Substitutions in a minibinder against a Lipomyces P-loop hydrolase

The target is a P-loop containing nucleoside triphosphate hydrolase protein from Lipomyces: MHIYILGASGSGKTTLGNALSAYLNVKHEDADDIFWEPTEKKFTKRRSSIAREEVLRDRLNEPESWVFSGVALPWAASIEPLYDLVIFLQLDPNVRMERLRVREIERYGDRILEGGDRFEHSAGFLLWAKSYDSLSPSPPDKVGRPTNVSLAVHEKWLSERPCPVLRLDSARPIDELMLTTVKFMKENLSLGEFAWTEEI

The starting design is an 84-residue minibinder: MSSSNRKLSEKELEEIEEVAEKWAREAVKELGDVDEEEVEKIARSEAKDALDMFNLPGNEELVDQLKDYVMKRYRKNPDYFKKR

This is the structural model for those sequences.
């Protein structure tokens, strides 16, 4: 059983991934933990493309069951044939941007306000995150933010999936998302001998 | 996919080339004692990654062009790419 969860920044991919992995009793791998080297200061050293491929083969292998969450297009293309289910988390752009704004304030406080030492970085991040809902990709971002993270890119990739695609409104409570997901899996996937946790 | 064969400006191409070379050098230095065949595999892989960052995935002609650029730079000064 191989599940991939896709969605924009602030769409709740990790939250659903953790809930689903606990329910299914399988591991949850986050794309950012594979993309970045495991340094003391997280998310500061890019893992080389060859090193990422080794990590993908090791952690997201065919014999094991797993949940994989994050934006991994196209750098995780080698494992895409393994996906049994793709979940696409959708969220109203205004709601998503408010969640991100609140999260930046919670993380950094007054540092993100005008005159603070994180003002420009947080403003740039929020502008970049807002561009996801654009009909076309943004220009290259010299700060190192990927320009291939957009709704248009994700919708095209989703349309090309050979496996079932479940679309979820991430504004709904996690319990409802879980029940919808489990029902969809039972109706659309060959589950075979897969063991279910009955506790929701 | 991305059916965009958008025309790259000279400045855009130079930026992608700089990224592809930098990432290839970093990977070669990390892996250490690699031969030219291994460097070419690294260069191709990092060229794909650089194009992905610039939203130009799946363009094999540009991948080859960037890989050739990196390999030309490597052959000119291999020690600049190697771990020291």
């Amino acid at each position: 059983m191989h599940i991939y969860i896709l969605g924009a920044s602030g769409s709740g991919k990790t939250t659903l991934g953790n809930a689903l992995s606990a329910y299914l009793n399988v591991k949850h791998e986050d794309a950012d933990d594979i993309f970045w080297e495991p340094t003391e200061k997280k998310f500061t050293k890019r893992r080389s493309s060859i090193a990422r491929e080794e990590v993908l083969r090791d952690r997201l292998n065919e014999p094991e069951s797993w949940v994989f969450s994050g934006v991994a297009l196209p750098w995780a293309a080698s494992i895409e044939p393994l996906y049994d289910l793709v979940i696409f988390l959708q969220l109203d752009p205004n709601v998503r941007m408010e969640r991100l704004r609140v999260r930046e304030i919670e993380r950094y406080g007054d540092r993100i306000l005008e005159g603070g030492d994180r003002f420009e970085h947080s403003a740039g991040f929020l502008l970049w995150a807002k561009s996801y809902d654009s009909l076309s990709p943004s220009p290259p971002d010299k700060v190192g933010r990927p320009t291939n993270v957009s709704l248009a890119v994700h919708e095209k990739w989703l349309s090309e999936r050979p496996c079932p695609v479940l679309r979820l409104d991430s504004a709904r409570p996690i319990d409802e998302l879980m029940l919808t997901t489990v029902k969809f899996m039972k109706e659309n996937l060959s589950l075979g001998e897969f063991a279910w946790t009955e506790e929701i | 996919m991305s059916s965009s064969n958008r025309k790259l400006s000279e400045k855009e191409l130079e930026e992608i080339e700089e990224v592809a070379e930098k990432w290839a050098r970093e990977a070669v230095k990390e892996l250490g004692d690699v031969d030219e065949e291994e460097v070419e595999k690294i260069a191709r892989s990092e060229a794909k990654d650089a194009l992905d960052m610039f939203n130009l995935p799946g363009n094999e002609e540009l991948v080859d062009q960037l890989k050739d650029y990196v390999m030309k730079r490597y052959r000119k000064n291999p020690d600049y790419f190697k771990k020291r």

The target's site combines a polar, largely basic patch (Lys45, Arg46, Ser49, Arg52) with nonpolar residues such as Phe35, Ile50, Pro74 and Trp75, and a loop that includes residues 140 to 148. The binder meets it mainly with helix 2, helped by helix 1. All structures and binding effects described here are computed estimates, and none has been tested by experiment.

1. What happens with lysine in place of the binder's Glu37, in helix 2? Prediction: Affinity is essentially unchanged, so the starting design remains the running best. Neither side chain keeps in contact with the target, which probably explains why reversing the charge matters so little.

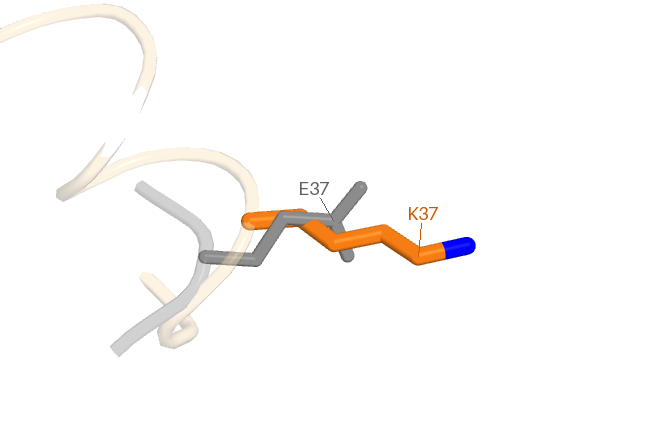
Lysine (new, orange) in place of binder Glu37 (old, gray), with no target residue, otherwise blue, near enough to draw. Only one of the repeated predictions is pictured each time, with dashes for its possible hydrogen bonds; the text counts only contacts that most of the models share.

2. How does the design fare with aspartate in place of Glu46, in helix 2? Prediction: It comes out far behind. Glu46 forms a salt bridge with target Arg46 and hydrogen-bonds to both the side chain and the backbone of target Ser49. Aspartate keeps the charge but is one carbon shorter, and the binder can no longer be placed reliably. Charge alone seems insufficient here.

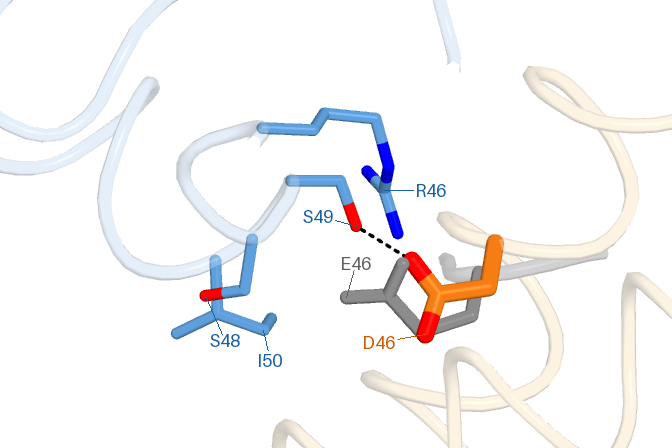
Aspartate in place of Glu46, with target Arg46, Ser48, Ser49 and Ile50.

3. What follows from aspartate in place of Glu30, in helix 1, and asparagine in place of Phe54, in helix 2? Prediction: This is a better predicted binder and becomes the running best, carrying both substitutions forward. Asp30, like Glu30, lies near the negative charge of target Glu37, but it adds a salt bridge to target Lys45. Position 54 only grazes target Thr147, before and after. Elsewhere, binder Glu46 gains contact with target Ser48, and binder Met53 trades target Gly144 for Trp75. The salt bridge is a plausible contributor, but neither substitution is tested alone.

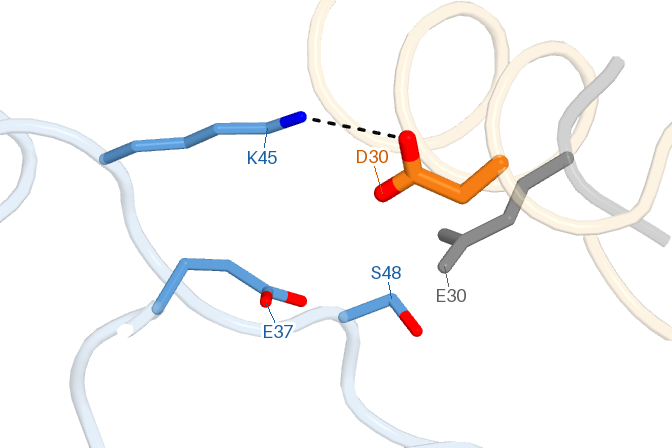
Aspartate in place of Glu30, with target Glu37, Lys45 and Ser48.

4. What is the effect of glycine in place of Asn55, in the loop after helix 2? Prediction: Predicted affinity increases, and Gly55 joins the running best. Asn55 rests against target Asn148, whereas glycine only brushes that residue and its neighbor Thr147. Binder Asp52 also loses its backbone hydrogen bond to target Asn148, and binder Glu46 its contact with target Ser48. These losses do not explain the gain. Glycine may let the backbone turn out of the helix with less strain.

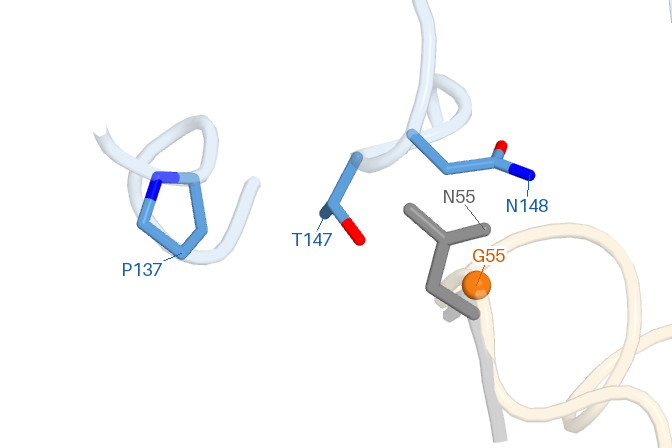
Glycine in place of Asn55, with target Pro137, Thr147 and Asn148.

5. What about glutamate in place of Asp49 and asparagine in place of Asp52, both in helix 2, with tyrosine in place of the C-terminal Arg84? Prediction: The design is a much poorer predicted binder. Asp49 forms salt bridges with target Arg46 and Arg52, while the longer glutamate stays against target Ser49 but bridges only to Arg52. Position 52 remains marginal, and Tyr84 removes a positive charge near target Lys45 without making a lasting contact. The lost bridge is a likely cause, though not an isolated one.

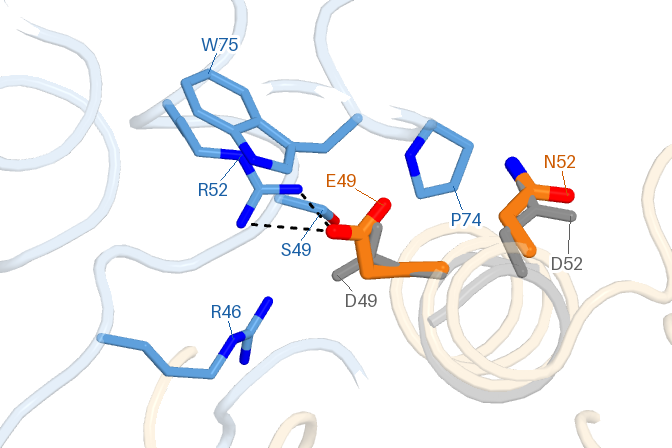
Glutamate in place of Asp49 and asparagine in place of Asp52, with target Arg46, Ser49, Arg52, Pro74 and Trp75.

6. How does asparagine in place of Glu46 compare? Prediction: Predicted affinity decreases sharply. Glutamate's links to target Arg46 and Ser49 give way to a complex with no dependable arrangement. Asparagine is both shorter and neutral, so together with design 2 this suggests that the position prefers a full-length acidic side chain.

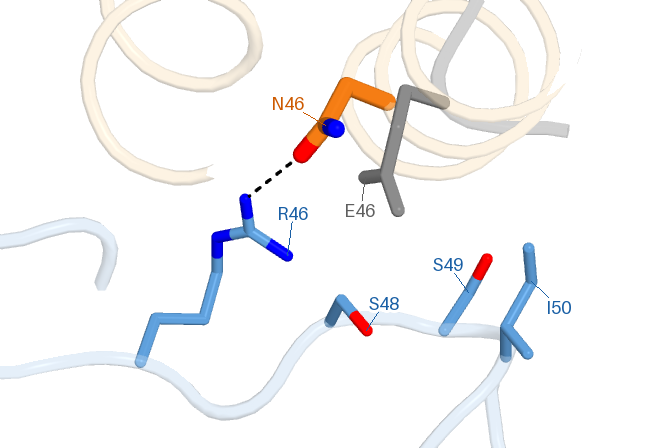
Asparagine in place of Glu46, with target Arg46, Ser48, Ser49 and Ile50.

7. What results from lysine in place of Trp23 (helix 1), tyrosine in place of Met53 (helix 2) and lysine in place of Arg75 (helix 3)? Prediction: The design falls far behind, and its position on the target is uncertain. In the running best, Trp23 lies against target Arg46 and Gly144, while Arg75 makes no lasting contact. Met53 nestles among target Phe35, Pro74, Trp75 and Pro146, and its backbone hydrogen-bonds to that of target Thr147. Lysine at 23 could repel target Arg46, and tyrosine could crowd the pocket, but the effects cannot be separated.

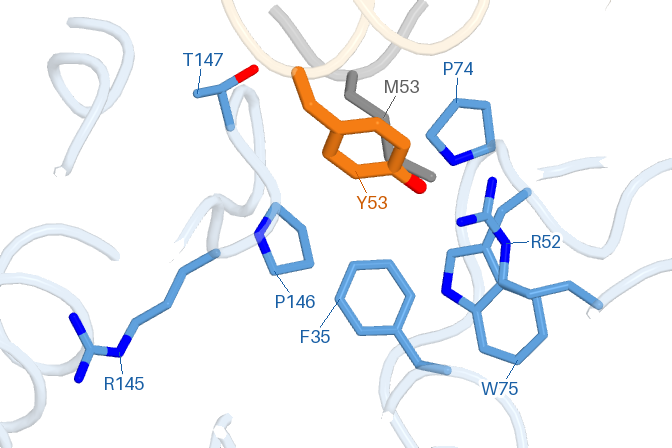
Tyrosine in place of Met53, with target residues including Phe35, Pro74, Trp75 and Pro146.

8. What happens with aspartate in place of both Glu46 and Met53? Prediction: This is a far poorer predicted binder, with no trustworthy model of the complex. Asp46 alone is already costly, so the share due to Asp53 is unknown. Still, putting a charge in methionine's nonpolar pocket is expected to be unfavorable, because the carboxylate must shed water to enter.

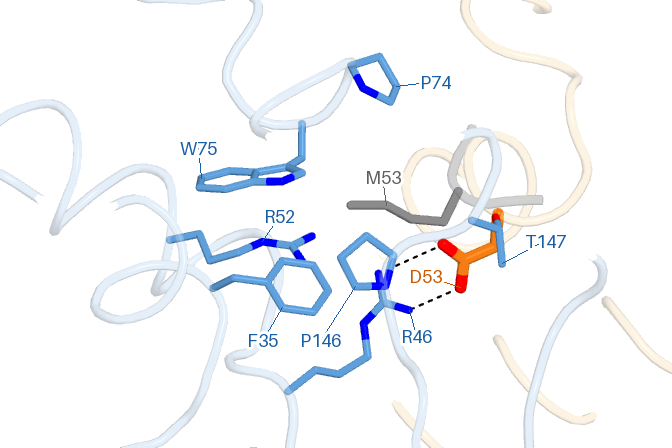
Aspartate in place of Met53, with target residues including Phe35, Pro74, Trp75 and Pro146.

9. What does glutamate in place of Asp52 do? Prediction: The design comes out about level, and the running best keeps Asp52. Aspartate only skims target Pro74 and Asn148. With glutamate, the binder's backbone hydrogen-bonds to target Asn148, but as in design 4, that bond appears to count for little.

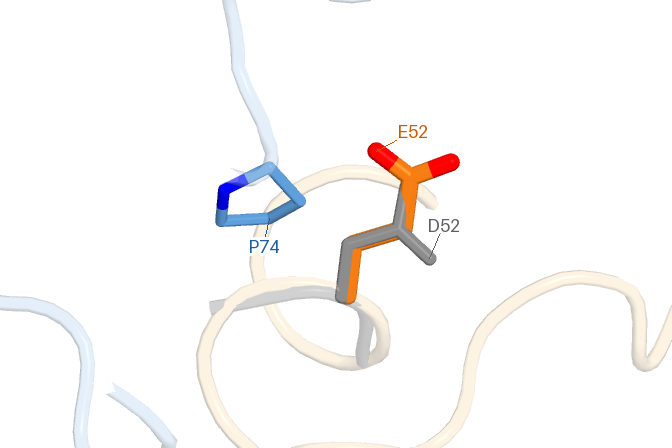
Glutamate in place of Asp52, with target Pro74.

10. How does a design fare with threonine in place of the N-terminal Met1, glutamine in place of Lys22 (helix 1) and aspartate in place of Glu46? Prediction: Predicted affinity decreases greatly. Gln22 loses lysine's hydrogen bond to the backbone of target Lys142, and Thr1 loses a faint contact with target Lys156, while binder Asn54 gains contact with target Pro140. Here Asp46 keeps glutamate's bonds to target Arg46 and Ser49, so aspartate can reach them, though perhaps with poorer geometry. Both that and the lost hydrogen bond may contribute.

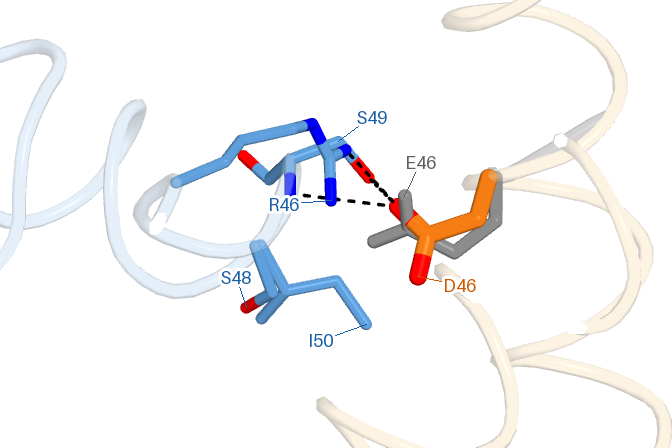
Aspartate in place of Glu46, with target Arg46, Ser48, Ser49 and Ile50.

11. What is the effect of glutamine in place of Lys82, in helix 4? Prediction: Affinity holds about steady, and the running best is unchanged. Neither residue engages the target in a lasting way, so this charge seems dispensable.

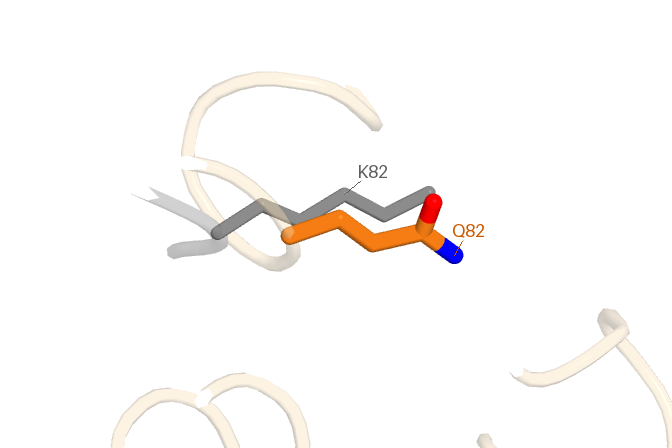
Glutamine in place of Lys82, with no target residue near enough to draw.

12. What follows from glutamate in place of Asp30, proline in place of Asp52 and alanine in place of Arg84? Prediction: The design comes out far behind. Glu30 exchanges the salt bridge to target Lys45 for a hydrogen bond to target Ser48, and stays near target Glu37. Pro52 gains contact with target Pro74 and a backbone hydrogen bond to target Asn148, while Ala84 has no steady partner. The lost bridge may matter, as may proline's tendency to distort a helix.

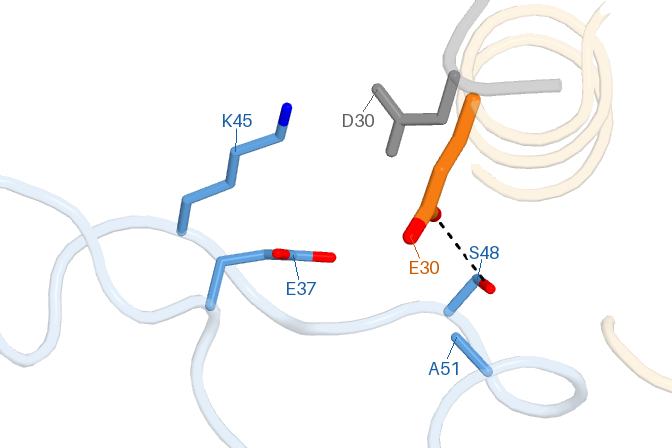
Glutamate in place of Asp30, with target Glu37, Lys45, Ser48 and Ala51.

13. What about glutamate in place of Ser2, near the N-terminus, tryptophan in place of Met53 and tyrosine in place of Arg84? Prediction: The result is a much poorer predicted binder. Trp53 keeps the contacts with target Phe35, Pro146 and Thr147 and adds Gly144 and Arg145, but loses Pro74 and Trp75. Binder Asp52 regains its backbone bond to target Asn148, Glu2 grazes target Lys156, and Tyr84 stays unengaged. The bulky ring may fit the pocket less well than flexible methionine, although it is not tested alone.

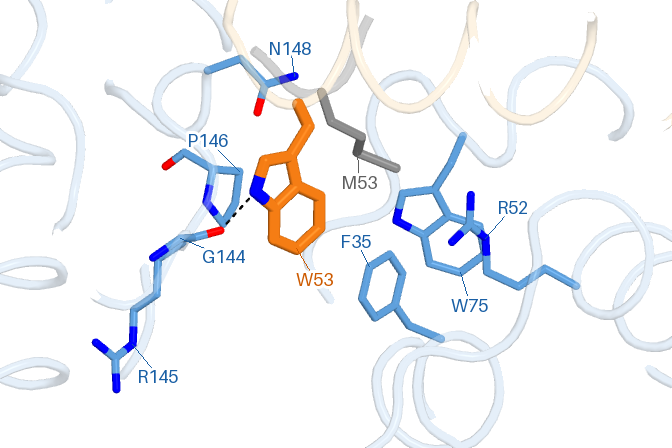
Tryptophan in place of Met53, with target residues including Phe35, Trp75, Gly144, Arg145 and Pro146.

14. How does glutamate in place of Asp64, in helix 3, compare? Prediction: It roughly ties with the running best and is not carried forward. The charge is conserved, and neither side chain has a persistent partner on the target.

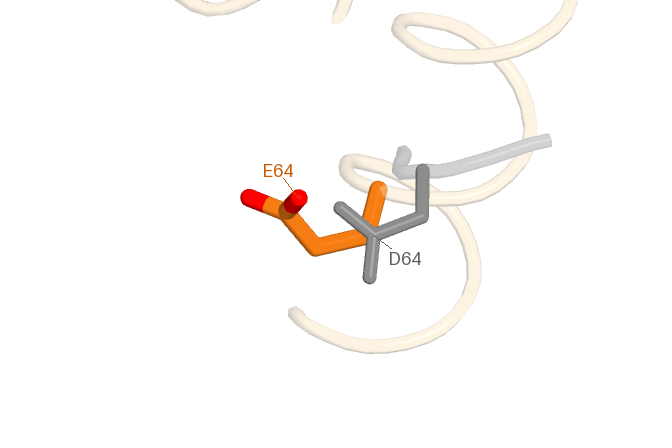
Glutamate in place of Asp64, with no target residue near enough to draw.

15. What results from glutamate in place of Lys22, methionine in place of Asp52 and tyrosine in place of Asn54? Prediction: Predicted affinity decreases steeply. Glu22 loses the hydrogen bond to the backbone of target Lys142, which a carboxylate cannot donate. Met52 gains contact with target Pro74 and Trp75, Tyr54 only brushes target Thr147 as asparagine does, and binder Asp30 is no longer close to target Glu37. Design 10 also lacks Lys22, which hints that its bond matters, but neither design isolates it.

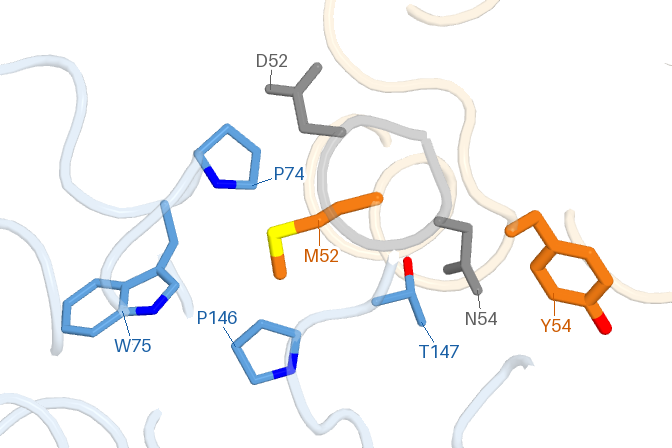
Methionine in place of Asp52 and tyrosine in place of Asn54, with target Pro74, Trp75, Pro146 and Thr147.

16. What happens with leucine in place of both Ile42 and Met53, in helix 2? Prediction: The design comes out behind. Leu42 sits more fully against target Ile50, Leu53 keeps all of methionine's partners, and binder Glu46 gains contact with target Ser48. The contacts do not account for the decline. Branched leucine may fill the pocket less snugly, but either substitution could be responsible.

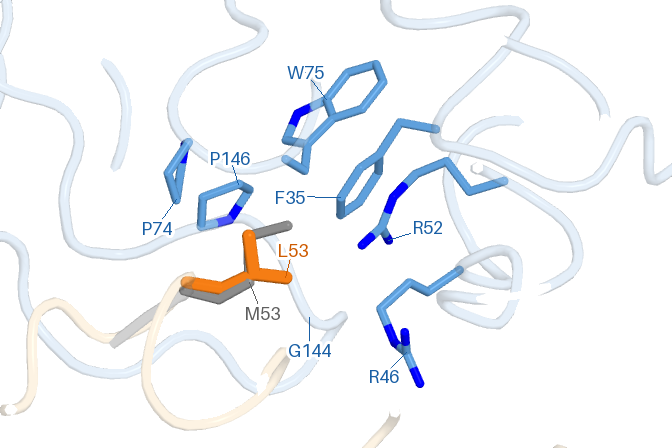
Leucine in place of Met53, with target residues including Phe35, Pro74, Trp75 and Pro146.

17. How does a design fare with tyrosine in place of Glu15 (helix 1), tyrosine in place of Lys41 (helix 2) and glutamate in place of Lys76 (helix 3)? Prediction: It comes out ahead, and all three substitutions enter the running best. None of the old side chains holds a contact with the target. Now Tyr15 rests on target Pro140 and Tyr41 on target Ile50, while Glu76 remains unengaged. Aromatic rings suit such nonpolar surfaces and plausibly extend the interface, though no single substitution can be credited.

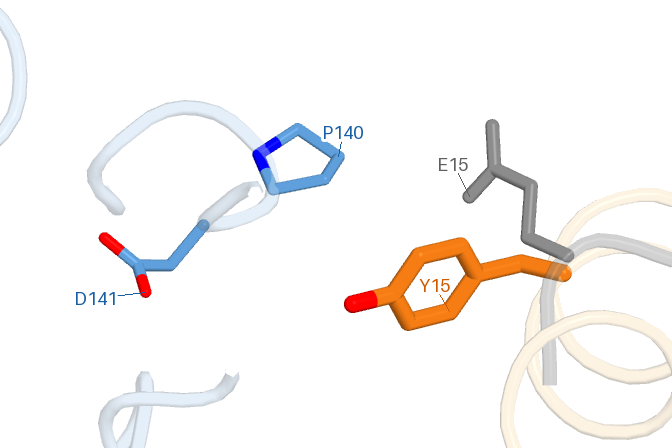
Tyrosine in place of Glu15, with target Pro140 and Asp141.

Design 17 is the best overall and a far better predicted binder than the start, with a confidently modeled interface. It carries Tyr15, Asp30, Tyr41, Asn54, Gly55 and Glu76: MSSSNRKLSEKELEYIEEVAEKWAREAVKDLGDVDEEEVEYIARSEAKDALDMNGLPGNEELVDQLKDYVMKRYRENPDYFKKR

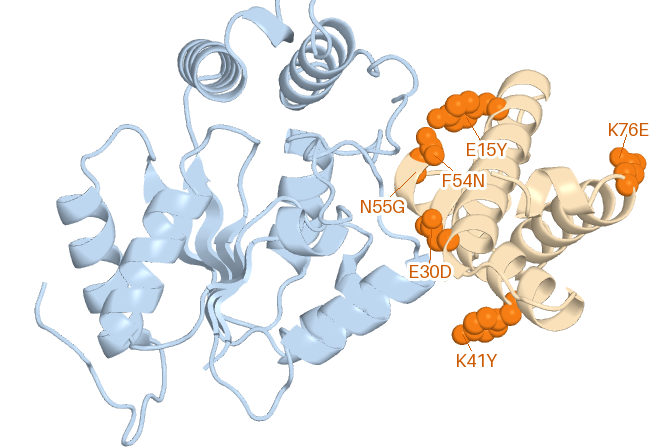
The final complex, with the target pale blue, the binder pale orange and the side chains that differ from the start as orange spheres.

Against this target, the predictions favor acidic side chains of particular lengths facing the basic patch: binder Glu46 for target Arg46 and Ser49 and, less certainly, binder Asp49 for target Arg46 and Arg52 and binder Asp30 for target Lys45. They favor flexible, nonpolar methionine at binder position 53, in the target's pocket of Phe35, Pro74, Trp75 and Pro146, and glycine in the loop at 55.

Around this core, the favored design lays aromatic Tyr15, Trp23 and Tyr41 on target Pro140, Arg46 and Ile50, respectively. Binder Lys22, Ser45 and Asn54 supply hydrogen bonds to target Lys142, Ser49 and Thr147. The substitutions tried at binder positions 37, 64 and 82, away from the interface, make little predicted difference.

The predictions argue most directly against shortening Glu46. On the weaker evidence of combined substitutions, they also discourage lengthening Asp30 or Asp49, replacing Lys22 or Trp23, putting proline at 52, and giving position 53 a charged, aromatic or branched side chain.